Reshaping a minibinder against a bacterial DUF1653 protein

The surface covered by this binder, on a bacterial DUF1653 domain-containing protein, was built from strands, loops and a short stretch of helix. It presented tyrosines, a tryptophan and a methionine among both basic and acidic side chains. The 77-residue minibinder lay against it using its second helix. All structures and binding outcomes here came from prediction, and none was measured.

Target sequence: MNKDLTTTPSITSGRYRHYKGSDYEVFGLVRHSETEEWLVHYRTLYGDFSHWVRPYAMFTEEVVIDGVAQPRFALINDEAVIINDQ

Starting binder sequence: SAEELLRRVREISREARVVFANASPKEARRARYNFYDDLEDLMHEARFEGYSRSVKQAVRRAFRTIKDKVRAVIAAS

Predicted complex (target, then binder):
Amino acid sequence: MNKDLTTTPSITSGRYRHYKGSDYEVFGLVRHSETEEWLVHYRTLYGDFSHWVRPYAMFTEEVVIDGVAQPRFALINDEAVIINDQ
Amino acid sequence: SAEELLRRVREISREARVVFANASPKEARRARYNFYDDLEDLMHEARFEGYSRSVKQAVRRAFRTIKDKVRAVIAAS
Repeated sequence: MNKDLTTTPSITSGRYRHYKGSDYEVFGLVRHSETEEWLVHYRTLYGDFSHWVRPYAMFTEEVVIDGVAQPRFALINDEAVIINDQ
Repeated sequence: SAEELLRRVREISREARVVFANASPKEARRARYNFYDDLEDLMHEARFEGYSRSVKQAVRRAFRTIKDKVRAVIAAS
């Protein structure tokens, strides 16, 4: 469904790469109780692995590098993983 | 180092002042997130390196100052 009649955005949880090369784990979205802004909950996959939030619009926008538009944070799509947890 | 981080905060703030002094609202909306990206990277570094509260506050102050300028540019439309 591509209608924007609902106001709830979505984001795929998983590992993302920032266009500058650093990696993050995204857990999902939270809503700021005062501003109602949607925020992406992530943690760094470097340094102290701490948890942060960043505005959804900022997280999902594209940037232009050398004339080429690309995601500011790109989902790392390795493969469809079929996990055989035992 | 903390000194290098603070120097970068001042550089980012100076660049932002120039960019947003001349920006249209459309240009400001396009440029703001690159500055926020840079400041967020400095906050991640300050936390990881264990820099002082005053160093982290300098980063937060730069965030606030730049966000206020962006808001003013957009509101002028």

In the starting model, binder Tyr33 and Tyr36 rested on target Met58. Binder Asp37 formed salt bridges with target Arg54 and Arg72 and a hydrogen bond with target His18, while binder Asp38 and Asp41 paired with target Lys20. Farther along the helix, binder His44, Arg47 and Phe48 covered the region around target Trp52 and Asp48. Each trial altered the best design so far, called the working design, and was compared with it.

Trial 1 put proline in place of binder His44, and the predicted hold on the target was looser. Histidine had hydrogen-bonded to target Tyr42 and Tyr46 and lain against Thr44 and Trp52. With proline, the binder could not be placed reliably. Proline lacks the backbone amide hydrogen that a helix uses, so it probably disturbed the helix as well as removing those bonds. His44 stayed.

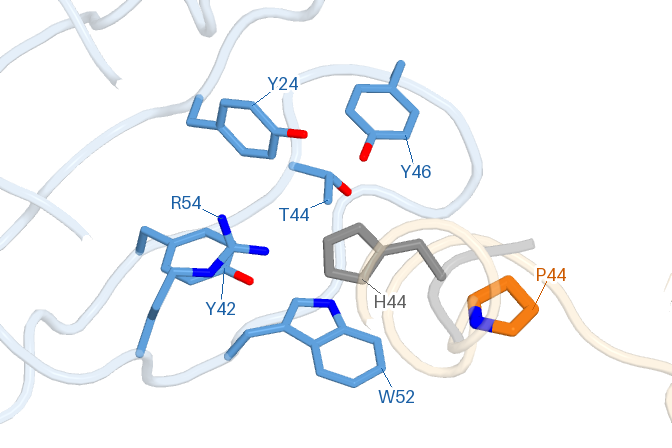
Proline (orange) in place of binder His44 (gray), with the variant laid onto the earlier pose beside target Tyr42, Thr44, Tyr46 and Trp52 (blue). Only one of the repeated predictions is pictured each time, with dashes for its possible hydrogen bonds; the discussion ignores those that don't recur across predictions.

In trial 2, with alanine in place of binder Phe48, the binder showed a large predicted gain in affinity over the working design. Both side chains touched target Gly47 and Asp48, so the contact partners did not explain the difference. Possibly a methyl group fitted beside this loop more comfortably than a bulky ring. Ala48 was carried forward.

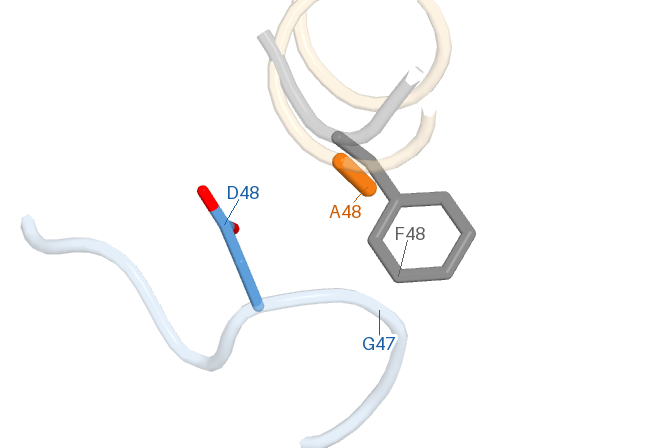
Alanine in place of binder Phe48, beside target Gly47 and Asp48.

Trial 3 introduced histidine in place of binder Arg47, which was predicted to make binding stronger. Arginine had formed a salt bridge with target Asp48 and leaned on Ser50 and Trp52. Histidine hydrogen-bonded to that aspartate and remained against the tryptophan. A compact polar ring may have suited a spot with both acidic and aromatic neighbours. His47 joined the working design.

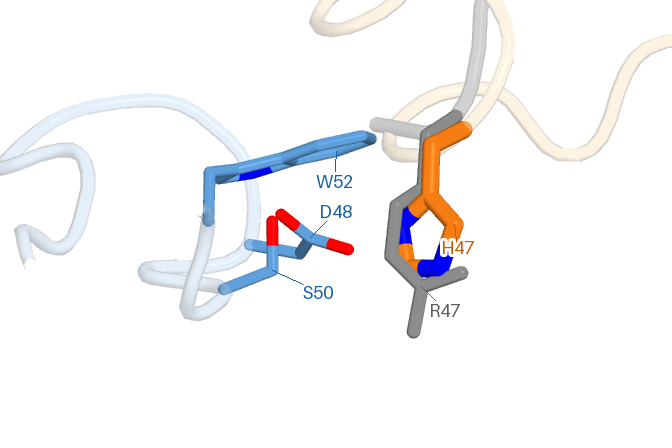
Histidine in place of binder Arg47, with target Asp48, Ser50 and Trp52.

In trial 4, the computed effect on binding of glutamate in place of binder Tyr33 was negative. Tyrosine had covered target Ala57, Met58 and Glu61. Glutamate gained a salt bridge to target Arg72, but it lost Ala57 and brought its negative charge close to Glu61. That repulsion and the missing ring plausibly outweighed the new pairing, and Tyr33 was retained.

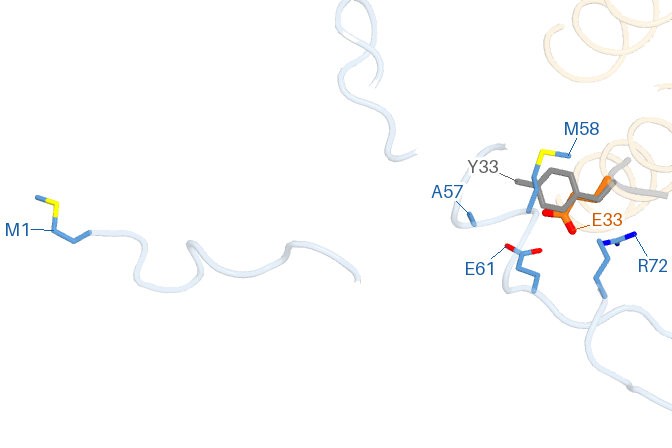
Glutamate in place of binder Tyr33, near target Ala57, Met58, Glu61 and Arg72.

Trial 5 combined glutamine in place of binder Arg30, glutamate in place of Arg32 and isoleucine in place of His44, and the predicted consequence for complex formation was a gain. Neither arginine had made steady contact with the target. Gln30 now grazed target Glu62, Val63, Val64 and Arg72, and Glu32 reached target Met58. Ile44 gave up the histidine's hydrogen bonds and settled against target Thr44, Tyr46 and Trp52.

Nearby, binder Glu40 gained a hydrogen bond to target Tyr42, and binder Tyr36 took over from it in packing against target Arg54. A nonpolar side chain among aromatic rings may have helped, as may less positive charge near the target's basic residues, but no replacement could be credited separately. All three were carried forward.

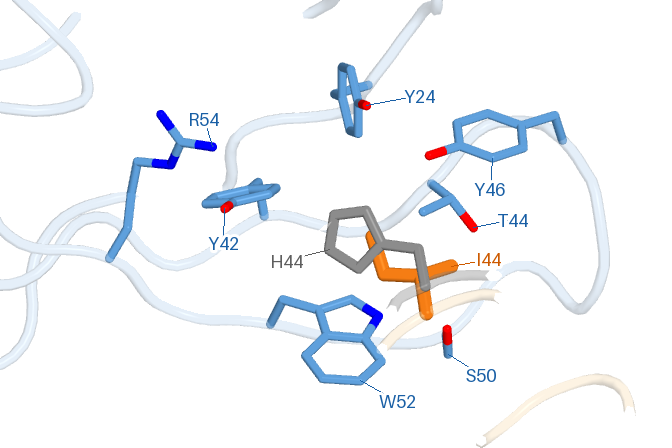
Isoleucine in place of binder His44, among target Tyr42, Thr44, Tyr46 and Trp52.

Trial 6 put histidine in place of binder Asp37, aspartate in place of Glu40 and serine in place of Ala48, and the modelled hold was much looser. Asp37 had engaged target His18, Arg54 and Arg72, Glu40 had bonded to target Tyr42 and Arg54, and Ala48 had touched target Asp48. The variant yielded no dependable arrangement of the complex. Losing a carboxylate between arginines was a plausible cause, although the trial could not apportion the blame. None of these replacements was kept.

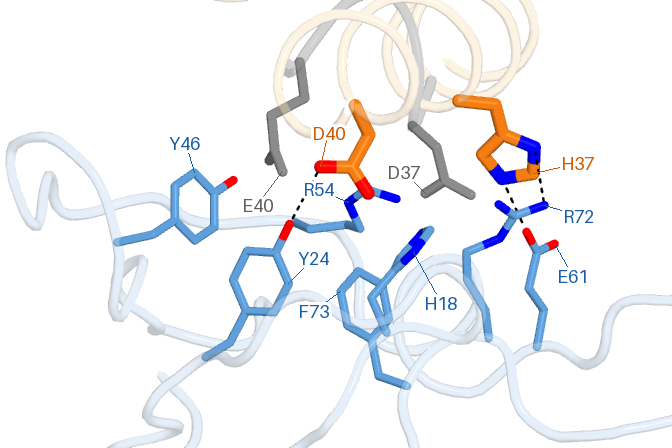
Histidine in place of binder Asp37 and aspartate in place of Glu40, with target His18, Arg54 and Arg72.

In trial 7, with leucine in place of binder His47, the binder showed a large loss in predicted affinity. Histidine, by now without its hydrogen bond to target Asp48, had rested on target Trp52, and leucine did likewise. Elsewhere, binder Tyr36 left target Arg54, while binder Glu40 and Ala48 picked up target Trp52 and Gly47, respectively. These shifts did not readily explain so large a loss, though a flat polar ring may have fitted better than an aliphatic chain. His47 stayed.

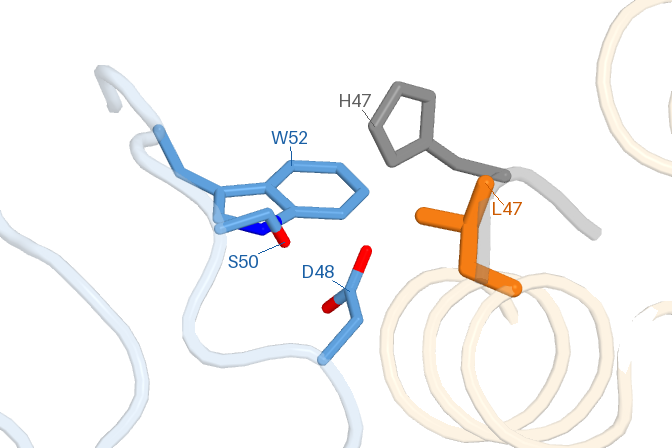
Leucine in place of binder His47, beside target Asp48, Ser50 and Trp52.

Trial 8 introduced lysine in place of binder Ile44, which was predicted to make binding weaker. Lysine kept the contacts with target Thr44 and Trp52 but exchanged Tyr46 for Tyr42, to which it hydrogen-bonded. The bond may not have repaid the cost of drawing a charged group out of water and into aromatic surroundings. The working design kept Ile44.

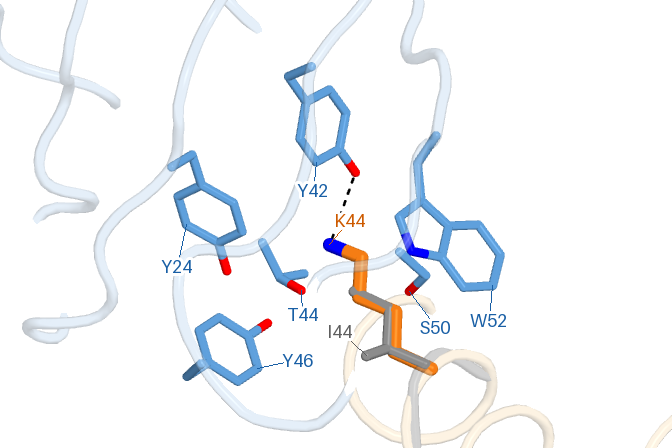
Lysine in place of binder Ile44, with target Tyr42, Thr44, Tyr46 and Trp52.

In trial 9, the computed effect on binding of phenylalanine in place of binder Tyr33 was strongly negative. The ring still met target Met58 and Glu61 but no longer reached Ala57, and binder Asp37 gained packing against target Arg72. Only a hydroxyl had been removed, and the contacts hardly accounted for the size of the loss. Still, glutamate had also missed target Ala57, suggesting that tyrosine's full reach mattered. Tyr33 remained.

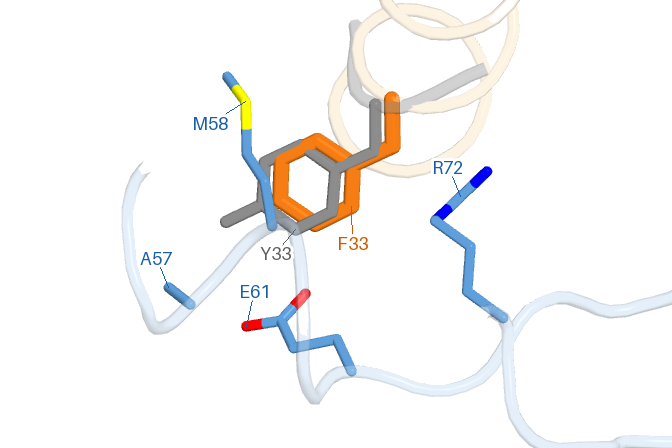
Phenylalanine in place of binder Tyr33, near target Ala57, Met58 and Glu61.

Trial 10 put methionine in place of binder Ile44, and the predicted consequence for complex formation was a large loss. Methionine touched target Tyr42 and Trp52 but abandoned Thr44 and Tyr46, and binder Glu32 came away from target Met58. Being nonpolar was apparently not enough. Since lysine had also lost target Tyr46, a compact side chain seemed to fit here better than a long, flexible one. Ile44 was retained.

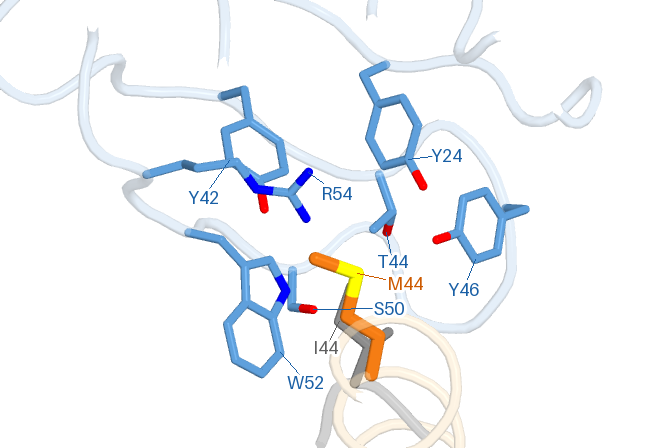
Methionine in place of binder Ile44, among target Tyr42, Thr44, Tyr46 and Trp52.

Trial 11 introduced tyrosine in place of binder Asn34, and the expected hold on the target was much looser. Asparagine had hydrogen-bonded to target Arg72, which tyrosine only brushed, and neighbouring binder Tyr33 lost target Ala57. The large ring probably could not reproduce the geometry of the short amide. Asn34 stayed.

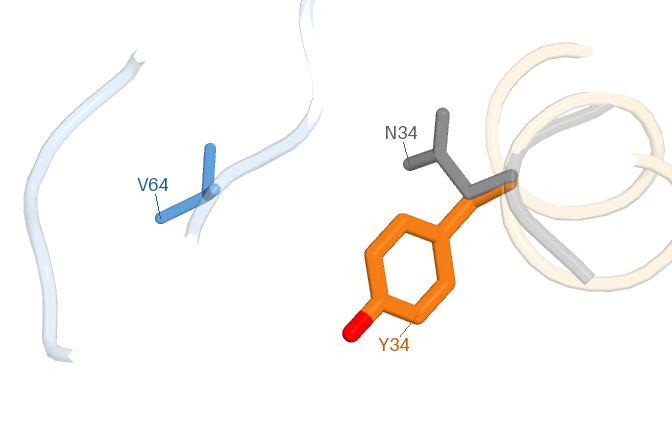
Tyrosine in place of binder Asn34, with the old binder laid onto the new pose near target Val64.

In trial 12, with histidine in place of binder Tyr36, lysine in place of Asp38 and arginine in place of Ile44, the binder showed a large predicted loss in affinity. Tyr36 had lain across target Arg54, Pro55 and Met58, Asp38 had paired with target Lys20, and Ile44 had occupied the aromatic patch. No trustworthy placement emerged for the variant. Repulsion from target Lys20 and poorer packing were both plausible, but could not be separated. The working design was unchanged.

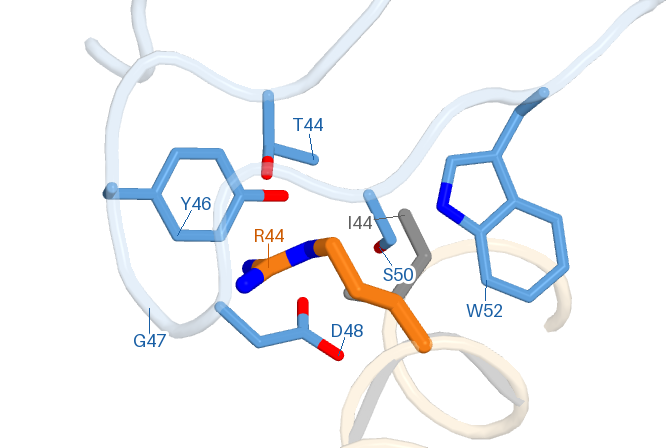
Arginine in place of binder Ile44, with the variant laid onto the earlier pose beside target Thr44, Tyr46, Asp48 and Trp52.

Trial 13 put glutamate in place of binder Asn34, which on this prediction made binding weaker. The hydrogen bond to target Arg72 became a salt bridge, and a hydrogen bond to target Tyr19 appeared. These attractive contacts did not explain the result. Taken with the tyrosine trial, it suggested a preference for a short, neutral polar side chain, and Asn34 was kept.

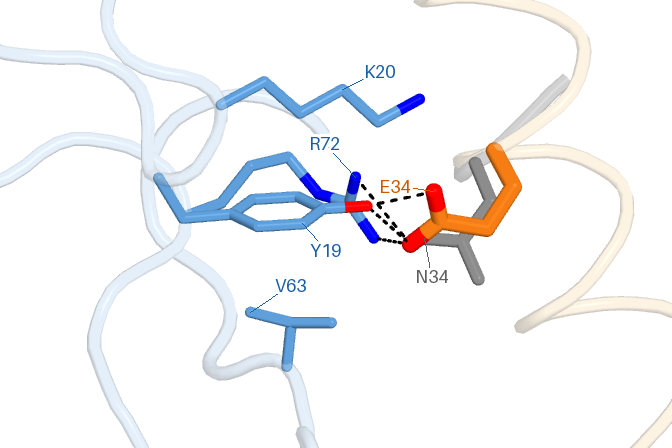
Glutamate in place of binder Asn34, with target Tyr19, Lys20, Val63 and Arg72.

In trial 14, the modelled effect on binding of aspartate in place of binder Glu40 was strongly negative. The salt bridge to target Arg54 survived, but the hydrogen bond to target Tyr42 did not. Binder Glu32 and Tyr36 also lost their contacts with target Met58 and Arg54, respectively. With charge unchanged, the likely fault was a side chain one methylene too short. Glu40 remained.

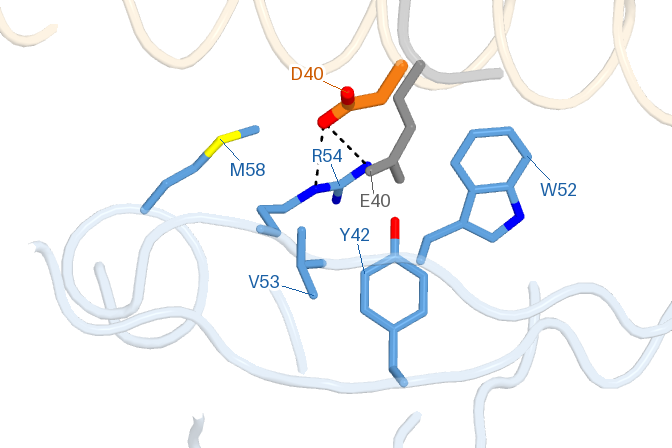
Aspartate in place of binder Glu40, near target Tyr42, Trp52 and Arg54.

Trial 15 introduced valine in place of binder Tyr36, and the computed consequence for complex formation was a loss. Valine still touched target Met58 but fell short of Arg54 and Pro55. A broad ring was presumably better able to span these residues, and Tyr36 was retained.

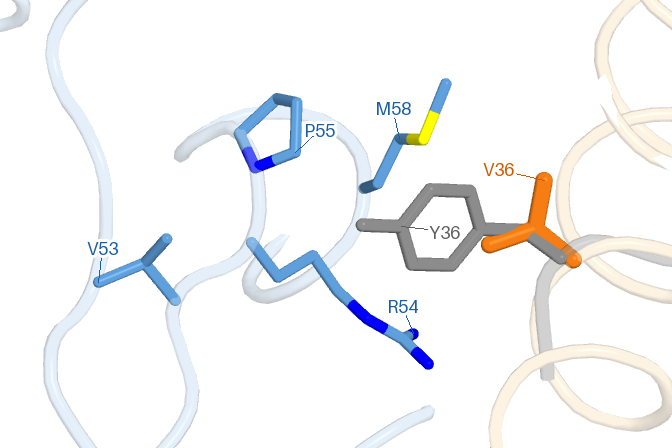
Valine in place of binder Tyr36, beside target Arg54, Pro55 and Met58.

Trial 16 put proline in place of binder Glu40, and the predicted hold was much looser. Proline touched target Arg54 but offered neither the salt bridge to it nor the hydrogen bond to target Tyr42. Binder Tyr33 and Tyr36 also slipped off target Ala57 and Arg54, respectively. As with aspartate, the missing link to the target's tyrosine probably mattered, perhaps compounded by strain in the helix. Glu40 stayed.

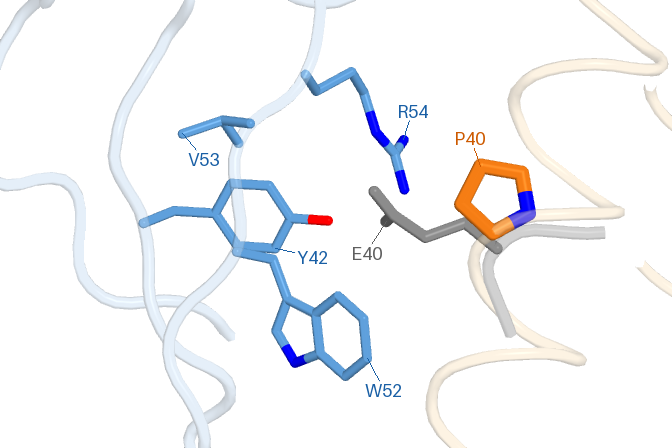
Proline in place of binder Glu40, with target Tyr42, Trp52 and Arg54.

The best design overall was the one from trial 5, carrying Gln30, Glu32, Ile44, His47 and Ala48. It was predicted to bind far better than the starting design, and its interface was modelled with confidence.

Final binder sequence: SAEELLRRVREISREARVVFANASPKEARQAEYNFYDDLEDLMIEAHAEGYSRSVKQAVRRAFRTIKDKVRAVIAAS

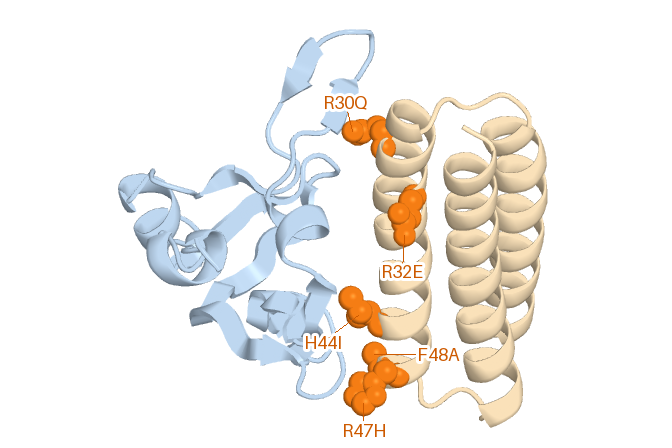
The whole final complex, with the target pale blue, the binder pale orange and the side chains that differ from the start as orange spheres.

The predictions favored a helix with an acidic centre facing the target's basic residues. Binder Asp37 met target His18, Arg54 and Arg72, and binder Asp38 met target Lys20, although neither aspartate was tested alone. Binder position 40 did best with glutamate, long enough to join target Tyr42 and Arg54. At one end, the models preferred tyrosines at binder positions 33 and 36 around target Met58, with asparagine at 34 beside target Arg72. At the other, they favored compact side chains: isoleucine at binder position 44 and histidine at 47 against target Trp52, and alanine at 48 beside target Asp48.

The predictions disfavored proline in this helix, long flexible side chains at binder position 44, bulky rings at 34 or 48, leucine at 47, and trimming the side chains at 33, 36 or 40. Fit and reach appeared to count for more than simply adding a salt bridge or hydrogen bond.